# Recognition of Ferredoxin by a Minibinder

The target was ferredoxin: MANQQFEECIDACAACAVACSYCATECLKESNPENLVKCIQLDLECAAICRSAAEVMSLGSRFSAHFCRICADACHACAQECERHAEMGMEHCRLCAEACRQCARVCEQMATSV

The starting minibinder was: SLSKEEVIREAREIVREAKKNGEHPVEAMLKIKKVGERLGDKSDVDDIARELKKIARENKRSAEEVAFFGVMFRVVNN

Structure prediction before any mutation:
């Protein structure tokens, strides 16, 4: 059987990176982006961490589970912040939060296998 | 409600048009979400997500974007 959990986690991290990068740039286009600085910072941090985790897992690294722990933590923080803004109608934040919640869930499963 | 084949057909057009017009994958996925909301049988979601990955590859999307389409279809249309 293929290592489906790694593949699922790699895919979730990649998807999260796309969603977070988009969310950050759309937040900058909002009327009052100064109200979104925390969101933008977490988006950018999460995107960077998720891309690194996806690459580390793709390499088959012994550090994969450790990167999943870091990624899950970053995704939780990003999702929490994005959800605040999704409630005010910012759809890019809603999609980002959904991607982050999925990524955190999958990464936590992989992190506990260390 | 739409069959699996109808959702795939509409999503293929959305992905093709998004690539042609330089539309961001997230914007395309928001349109695909609305089509998926009309899916009659939710047991088809995984098959459609796999097909979306193939469609994204056909349209020269990066590996990251391919994963995005597959993952997010499952997440938003479960």
């Amino acid at each position: 059987m293929a290592n489906q959990q790694f593949e699922e986690c790699i895919d979730a991290c990649a998807a999260c990176a796309v969603a977070c990068s988009y969310c950050a740039t759309e937040c900058l286009k909002e009327s009052n982006p100064e109200n979104l600085v925390k969101c933008i910072q977490l988006d950018l941090e999460c995107a960077a961490i998720c891309r690194s985790a996806a690459e580390v897992m793709s390499l088959g690294s012994r550090f994969s589970a450790h990167f999943c722990r870091i990624c899950a933590d970053a995704c939780h923080a990003c999702a929490q912040e994005c959800e605040r803004h999704a409630e005010m109608g910012m759809e890019h934040c809603r999609l980002c939060a959904e991607a982050c919640r999925q990524c955190a869930r999958v990464c936590e499963q992989m992190a506990t296998s260390v | 409600s739409l069959s699996k084949e109808e959702v795939i057909r509409e999503a293929r057009e959305i992905v093709r048009e998004a690539k042609k017009n330089g539309e961001h994958p997230v914007e395309a996925m928001l349109k695909i979400k609305k089509v998926g909301e009309r899916l009659g049988d939710k047991s088809d979601v995984d098959d459609i997500a796999r097909e979306l990955k193939k469609i994204a590859r056909e349209n020269k999307r990066s590996a990251e974007e391919v994963a995005f389409f597959g993952v997010m279809f499952r997440v938003v249309n479960n």

All structures described here, and every gain, loss or lack of change, were estimated by computation rather than measured.

## 1. Leu30Phe

Leu30Phe, in the binder's second helix, came out far ahead of the starting design in the prediction. Leucine had rested against target Glu91; phenylalanine kept that contact and also reached target Leu95. The larger ring probably buried more of this nonpolar surface. The variant became the parent for subsequent mutations.

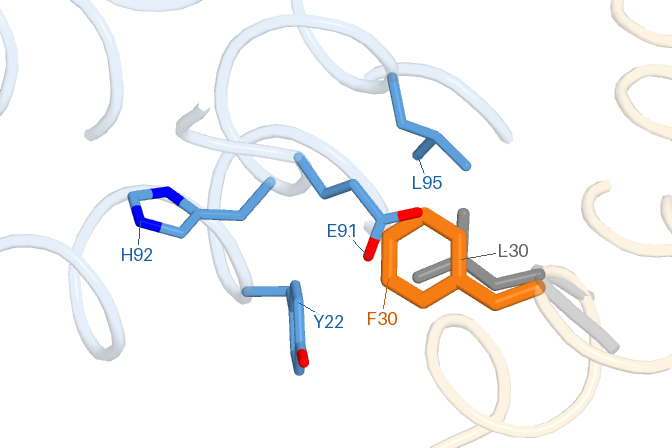
Leu30Phe is shown with the old side chain in gray, the new one in orange, and target Tyr22, Glu91, His92 and Leu95 in blue. In every panel, a dashed line is a polar contact in that particular model; only those that persist from model to model count as bonds in the text.

## 2. Glu27Leu/Phe30Met/Phe68Leu

Glu27Leu/Phe30Met/Phe68Leu, spanning helices 2 and 4, was predicted to be highly damaging. Leu27 still lay against target Tyr22 but could not hydrogen-bond to it as glutamate had. Met30 kept the ring's partners and added target His92, while Leu68 lost target Leu95. Binder Met72 gained target Glu98. The added contacts apparently did not offset the losses, although no single mutation could be blamed. The parent was retained.

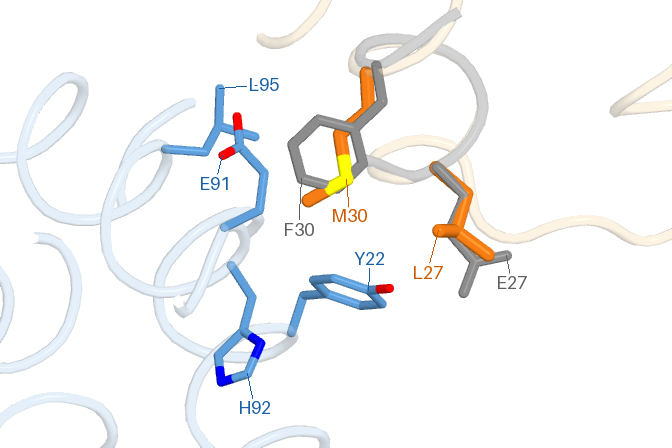
Phe30Met and Glu27Leu are shown with target Tyr22, Glu91, His92 and Leu95.

## 3. Lys53Asn/Val71Trp/Val75Ser

The variant Lys53Asn/Val71Trp/Val75Ser was much less likely to bind, by the model, and was discarded. In the parent, Lys53 of helix 3 formed a salt bridge with target Asp11. On helix 4, Val71 touched target Asp11 and Ala15, and Val75 touched target Glu98 and Gln102. The variant could not be placed reliably on the target, so lost charge, added bulk and reduced packing all remained possible causes.

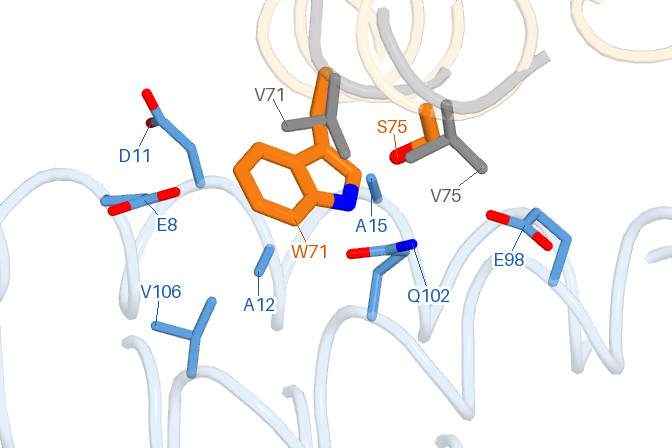
Val71Trp and Val75Ser are shown with target Glu8, Asp11, Ala12, Ala15, Glu98, Gln102 and Val106.

## 4. Ala67Ile

With Ala67Ile in helix 4, the design fell far behind in the prediction. Alanine had sat against target Asp11. Isoleucine reached target Ala14 as well, but the salt bridge from binder Lys53 to Asp11 disappeared. The branched side chain may have crowded the charged pair apart, and alanine was kept.

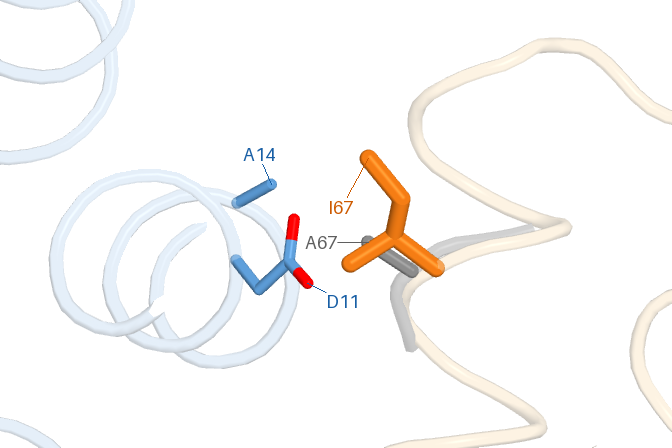
Ala67Ile is shown with target Asp11 and Ala14.

## 5. Glu27His

Glu27His, in helix 2, was predicted to be severely damaging and was not adopted. Like glutamate, histidine lay against target Tyr22 and hydrogen-bonded to it, and it also removed a negative charge from the vicinity of target Glu26. These contacts did not explain the result.

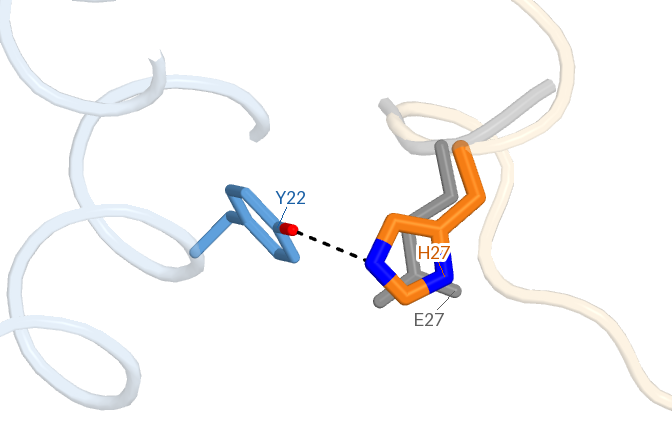
Glu27His is shown with target Tyr22.

## 6. His24Met

The loop mutation His24Met left the design much less likely to bind, by the model. Methionine took over histidine's contact with target Tyr22, but binder Glu27 lost its hydrogen bond to that tyrosine. Histidine, which was retained, may have helped align these neighbours in a way that a flexible nonpolar chain could not.

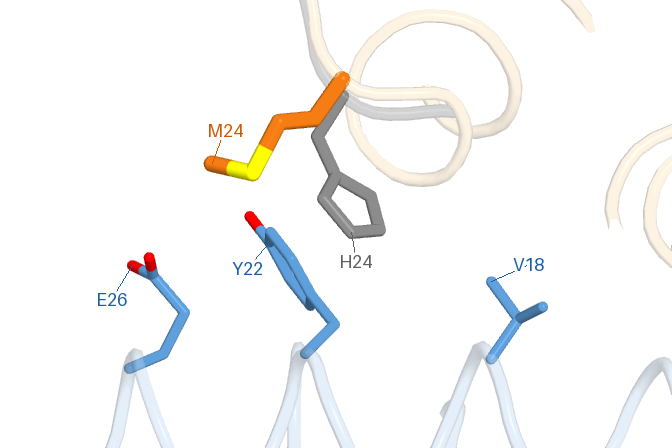
His24Met is shown with target Val18, Tyr22 and Glu26.

## 7. His24Ile

His24Ile, at the same loop position, came out far behind the parent in the prediction and was dropped. Histidine had leaned on target Tyr22, whereas the variant gave no dependable arrangement from which to read contacts. Together with the methionine result, this suggested that hydrophobicity alone could not replace the flat, polar imidazole ring.

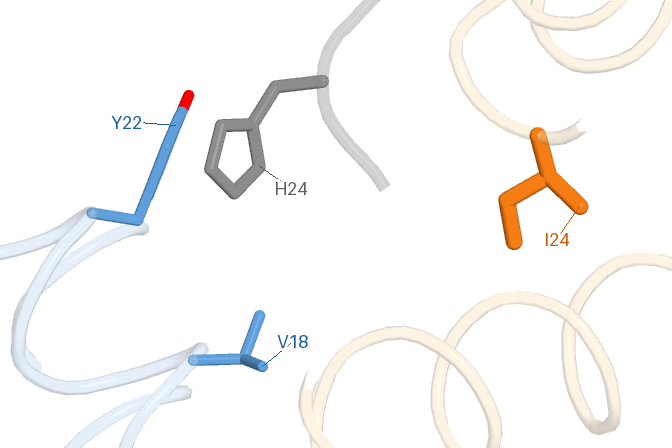
His24Ile is shown with target Val18 and Tyr22, with the variant laid onto the parent's pose.

## 8. His24Asn/Val26Met/Phe68Ile

Combining His24Asn/Val26Met/Phe68Ile was predicted to be highly damaging, and the parent stood. Binder His24 and Val26, in the loop and helix 2, had both touched target Tyr22. Val26 had also met target Leu95, and Phe68 in helix 4 had covered target Ala15, Val18 and Leu95. The variant's position on the target was uncertain, and the effects of the individual mutations could not be separated.

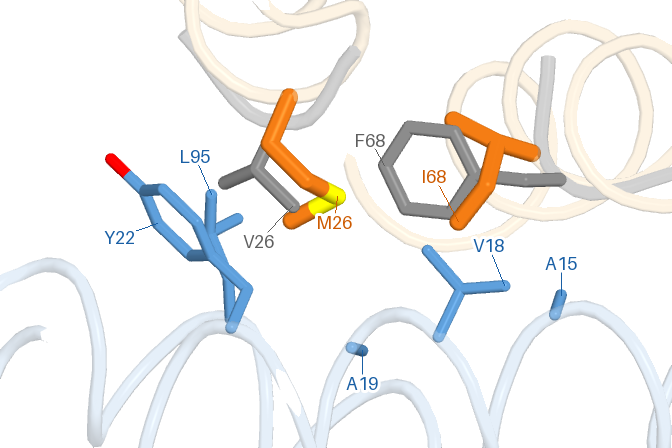
Val26Met and Phe68Ile are shown with target Ala15, Val18, Ala19, Tyr22 and Leu95.

## 9. Phe68Leu

On its own, Phe68Leu in helix 4 put the design far behind in the prediction. Leucine held on to target Ala15 and Val18 but no longer reached Leu95. New contacts from binder Phe30 to target Tyr22 and from binder Met72 to target Glu98 did not compensate. The aromatic ring seemed to be needed to span this hydrophobic patch, and it was kept. Its loss could also have accounted for much of the damage in variant 2.

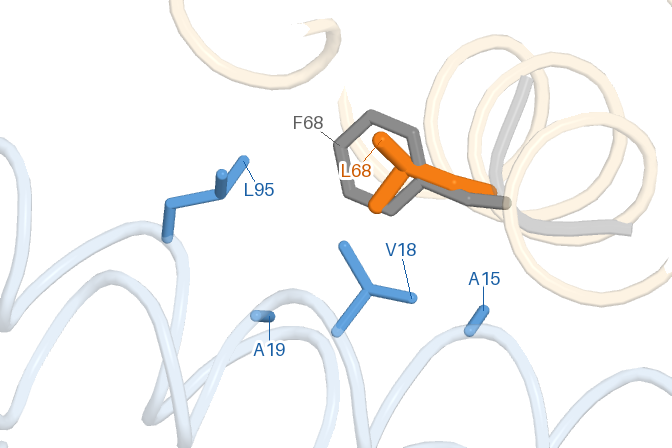
Phe68Leu is shown with target Ala15, Val18, Ala19 and Leu95.

## 10. Glu27Ile

By the model, Glu27Ile in helix 2 made binding much less likely. Glutamate had both pressed against target Tyr22 and hydrogen-bonded to it, whereas isoleucine only grazed it. A branched hydrocarbon offers no partner for a tyrosine hydroxyl, which probably contributed to the loss. The parent was unchanged.

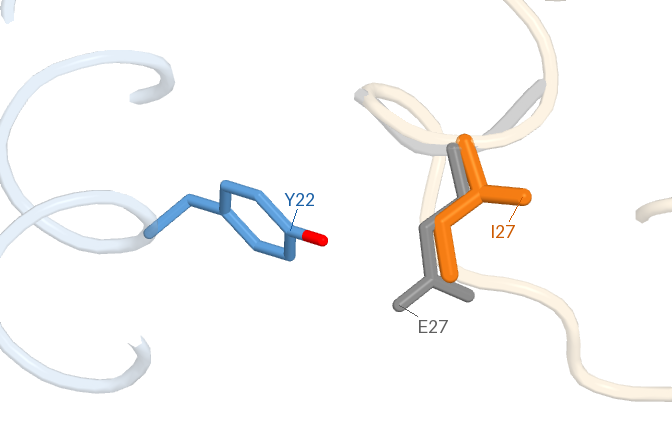
Glu27Ile is shown with target Tyr22.

## 11. Glu27Asp

Glu27Asp, at the same position, was predicted to be advantageous. Aspartate preserved the packing and hydrogen bond with target Tyr22, and its shorter side chain no longer held a negative charge close to target Glu26. Binder Val71 also gained target Ala12.

Reduced repulsion was a plausible factor but not a complete explanation, since histidine had offered the same relief and fared badly. The site appeared to prefer a short carboxylate in particular. This variant became the parent.

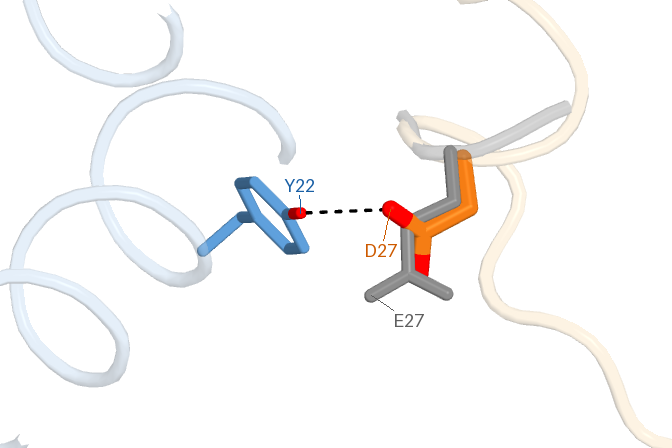
Glu27Asp is shown with target Tyr22.

## 12. Glu10Arg/Met29Phe/Ala63Glu

Glu10Arg/Met29Phe/Ala63Glu, in helices 1, 2 and 4 respectively, came out ahead in the prediction. None of the original residues had made lasting contact with the target, nor did Arg10 or Glu63. Phe29, however, settled against target Leu95, which binder Val26 ceased to touch. Binder Phe68 gained contact with target Ala19 and Leu95 relative to the parent, and binder Met72 with target Glu98.

Added aromatic packing around Leu95 was the most visible explanation, but Met29Phe was never tested alone, and the charge changes might also have mattered. All three mutations passed into the new parent.

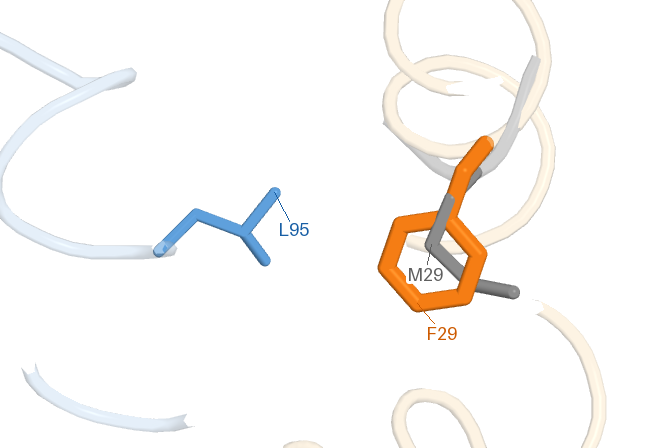
Met29Phe is shown with target Leu95.

## 13. Asp27Glu

The reversion Asp27Glu in helix 2 was less likely to bind than the parent, by the model. Either acid lay against target Tyr22 and hydrogen-bonded to it, but glutamate again brought its charge near target Glu26. This supported the inference that the shorter acid served the tyrosine with less repulsion. Aspartate stayed.

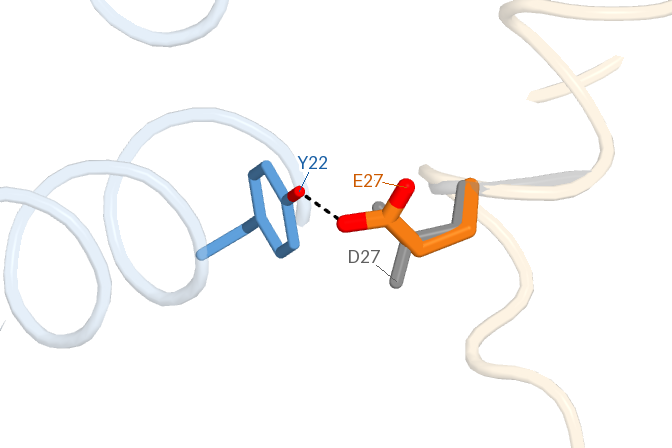
Asp27Glu is shown with target Tyr22.

## 14. Phe30Arg/Lys53Arg/Val76Asn

Phe30Arg/Lys53Arg/Val76Asn, across helices 2, 3 and 4, was predicted to be damaging and was set aside. In this parent, Phe30 touched target Tyr22, Glu91 and Leu95; arginine kept only Glu91. Arg53 preserved the salt bridge to target Asp11. Asn76 formed a hydrogen bond with target Glu98, where valine had merely brushed that residue and Leu95. Lost aromatic packing may have outweighed the new bond, though the mutations were not tested separately.

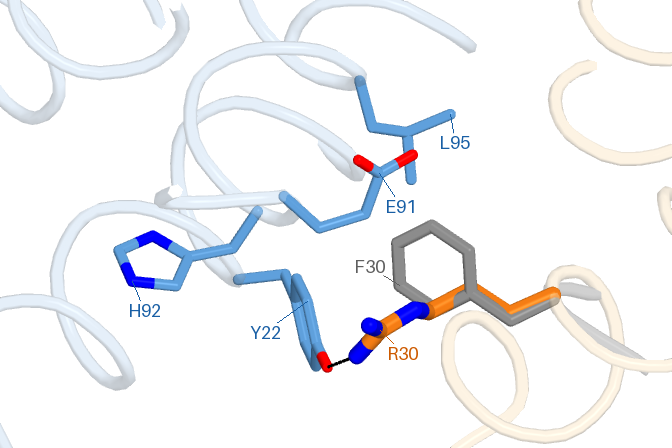
Phe30Arg is shown with target Tyr22, Glu91, His92 and Leu95.

## 15. Asp27Pro/Phe30Leu/Phe68Asn

The variant Asp27Pro/Phe30Leu/Phe68Asn, altered in helices 2 and 4, came out far behind in the prediction and was rejected. No trustworthy complex emerged, so the reasons could only be inferred. Proline removed the carboxylate that had bonded to target Tyr22, and Leu30 undid an earlier gain. Asn68 put a small polar group in place of the ring that had covered target Ala15, Val18, Ala19 and Leu95.

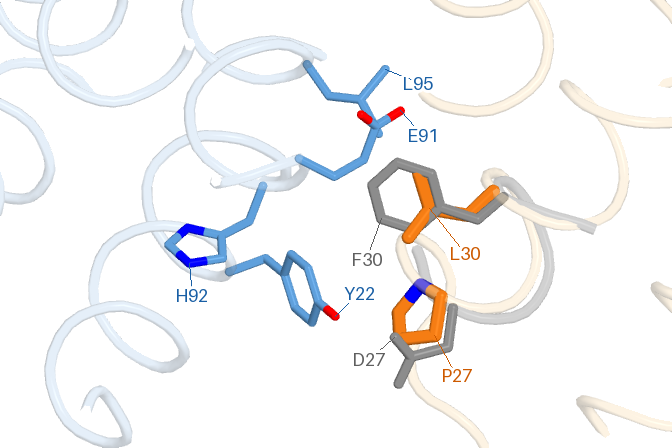
Phe30Leu and Asp27Pro are shown with target Tyr22, Glu91, His92 and Leu95.

## 16. His24Pro

His24Pro, in the binder's loop, was predicted to be damaging. Histidine had rested on target Tyr22, whereas proline made no persistent contact with the target. Losing that contact, perhaps along with a change in loop shape, was the likely cost. The parent was retained.

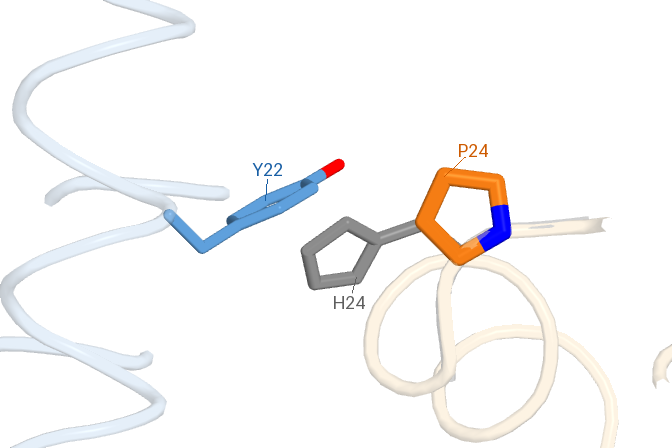
His24Pro is shown with target Tyr22.

## The resulting design

The best design carried Glu10Arg/Glu27Asp/Met29Phe/Leu30Phe/Ala63Glu. It came out far ahead of the starting minibinder in the prediction, and its interface was modelled with confidence.

Its sequence was: SLSKEEVIRRAREIVREAKKNGEHPVDAFFKIKKVGERLGDKSDVDDIARELKKIARENKRSEEEVAFFGVMFRVVNN

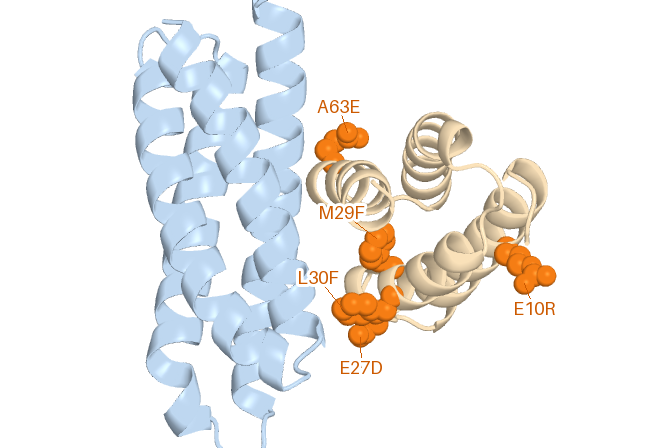
The whole final complex is shown with the target in pale blue, the binder in pale orange, and the side chains that differ from the start as orange spheres.

## What ferredoxin wanted from a binder

The predictions favored aromatic side chains around target Leu95. Phenylalanine was far preferable to leucine at binder positions 30 and 68, where its ring linked Leu95 to target Tyr22 and Glu91 in the first case and to target Ala15, Val18 and Ala19 in the second. Binder Phe29 joined this cluster, although its individual worth was not established.

At target Tyr22, the predictions favored histidine at binder position 24 and aspartate at 27, with Val26 alongside. The short acid supplied a hydrogen bond while staying clear of target Glu26. Methionine, isoleucine and proline were disfavored at 24, as were histidine and isoleucine at 27.

The favored design also kept salt bridges from binder Lys53 to target Asp11 and from binder Glu64 to target Arg51, with nonpolar packing from binder Val71, Met72 and Val75 along helix 4. None of these was varied alone. Beside target Asp11, the predictions preferred a small alanine to isoleucine at binder position 67. Overall, they argued against gaining a new contact at the expense of an existing salt bridge, the hydrogen bond to target Tyr22, or the aromatic cover over target Leu95.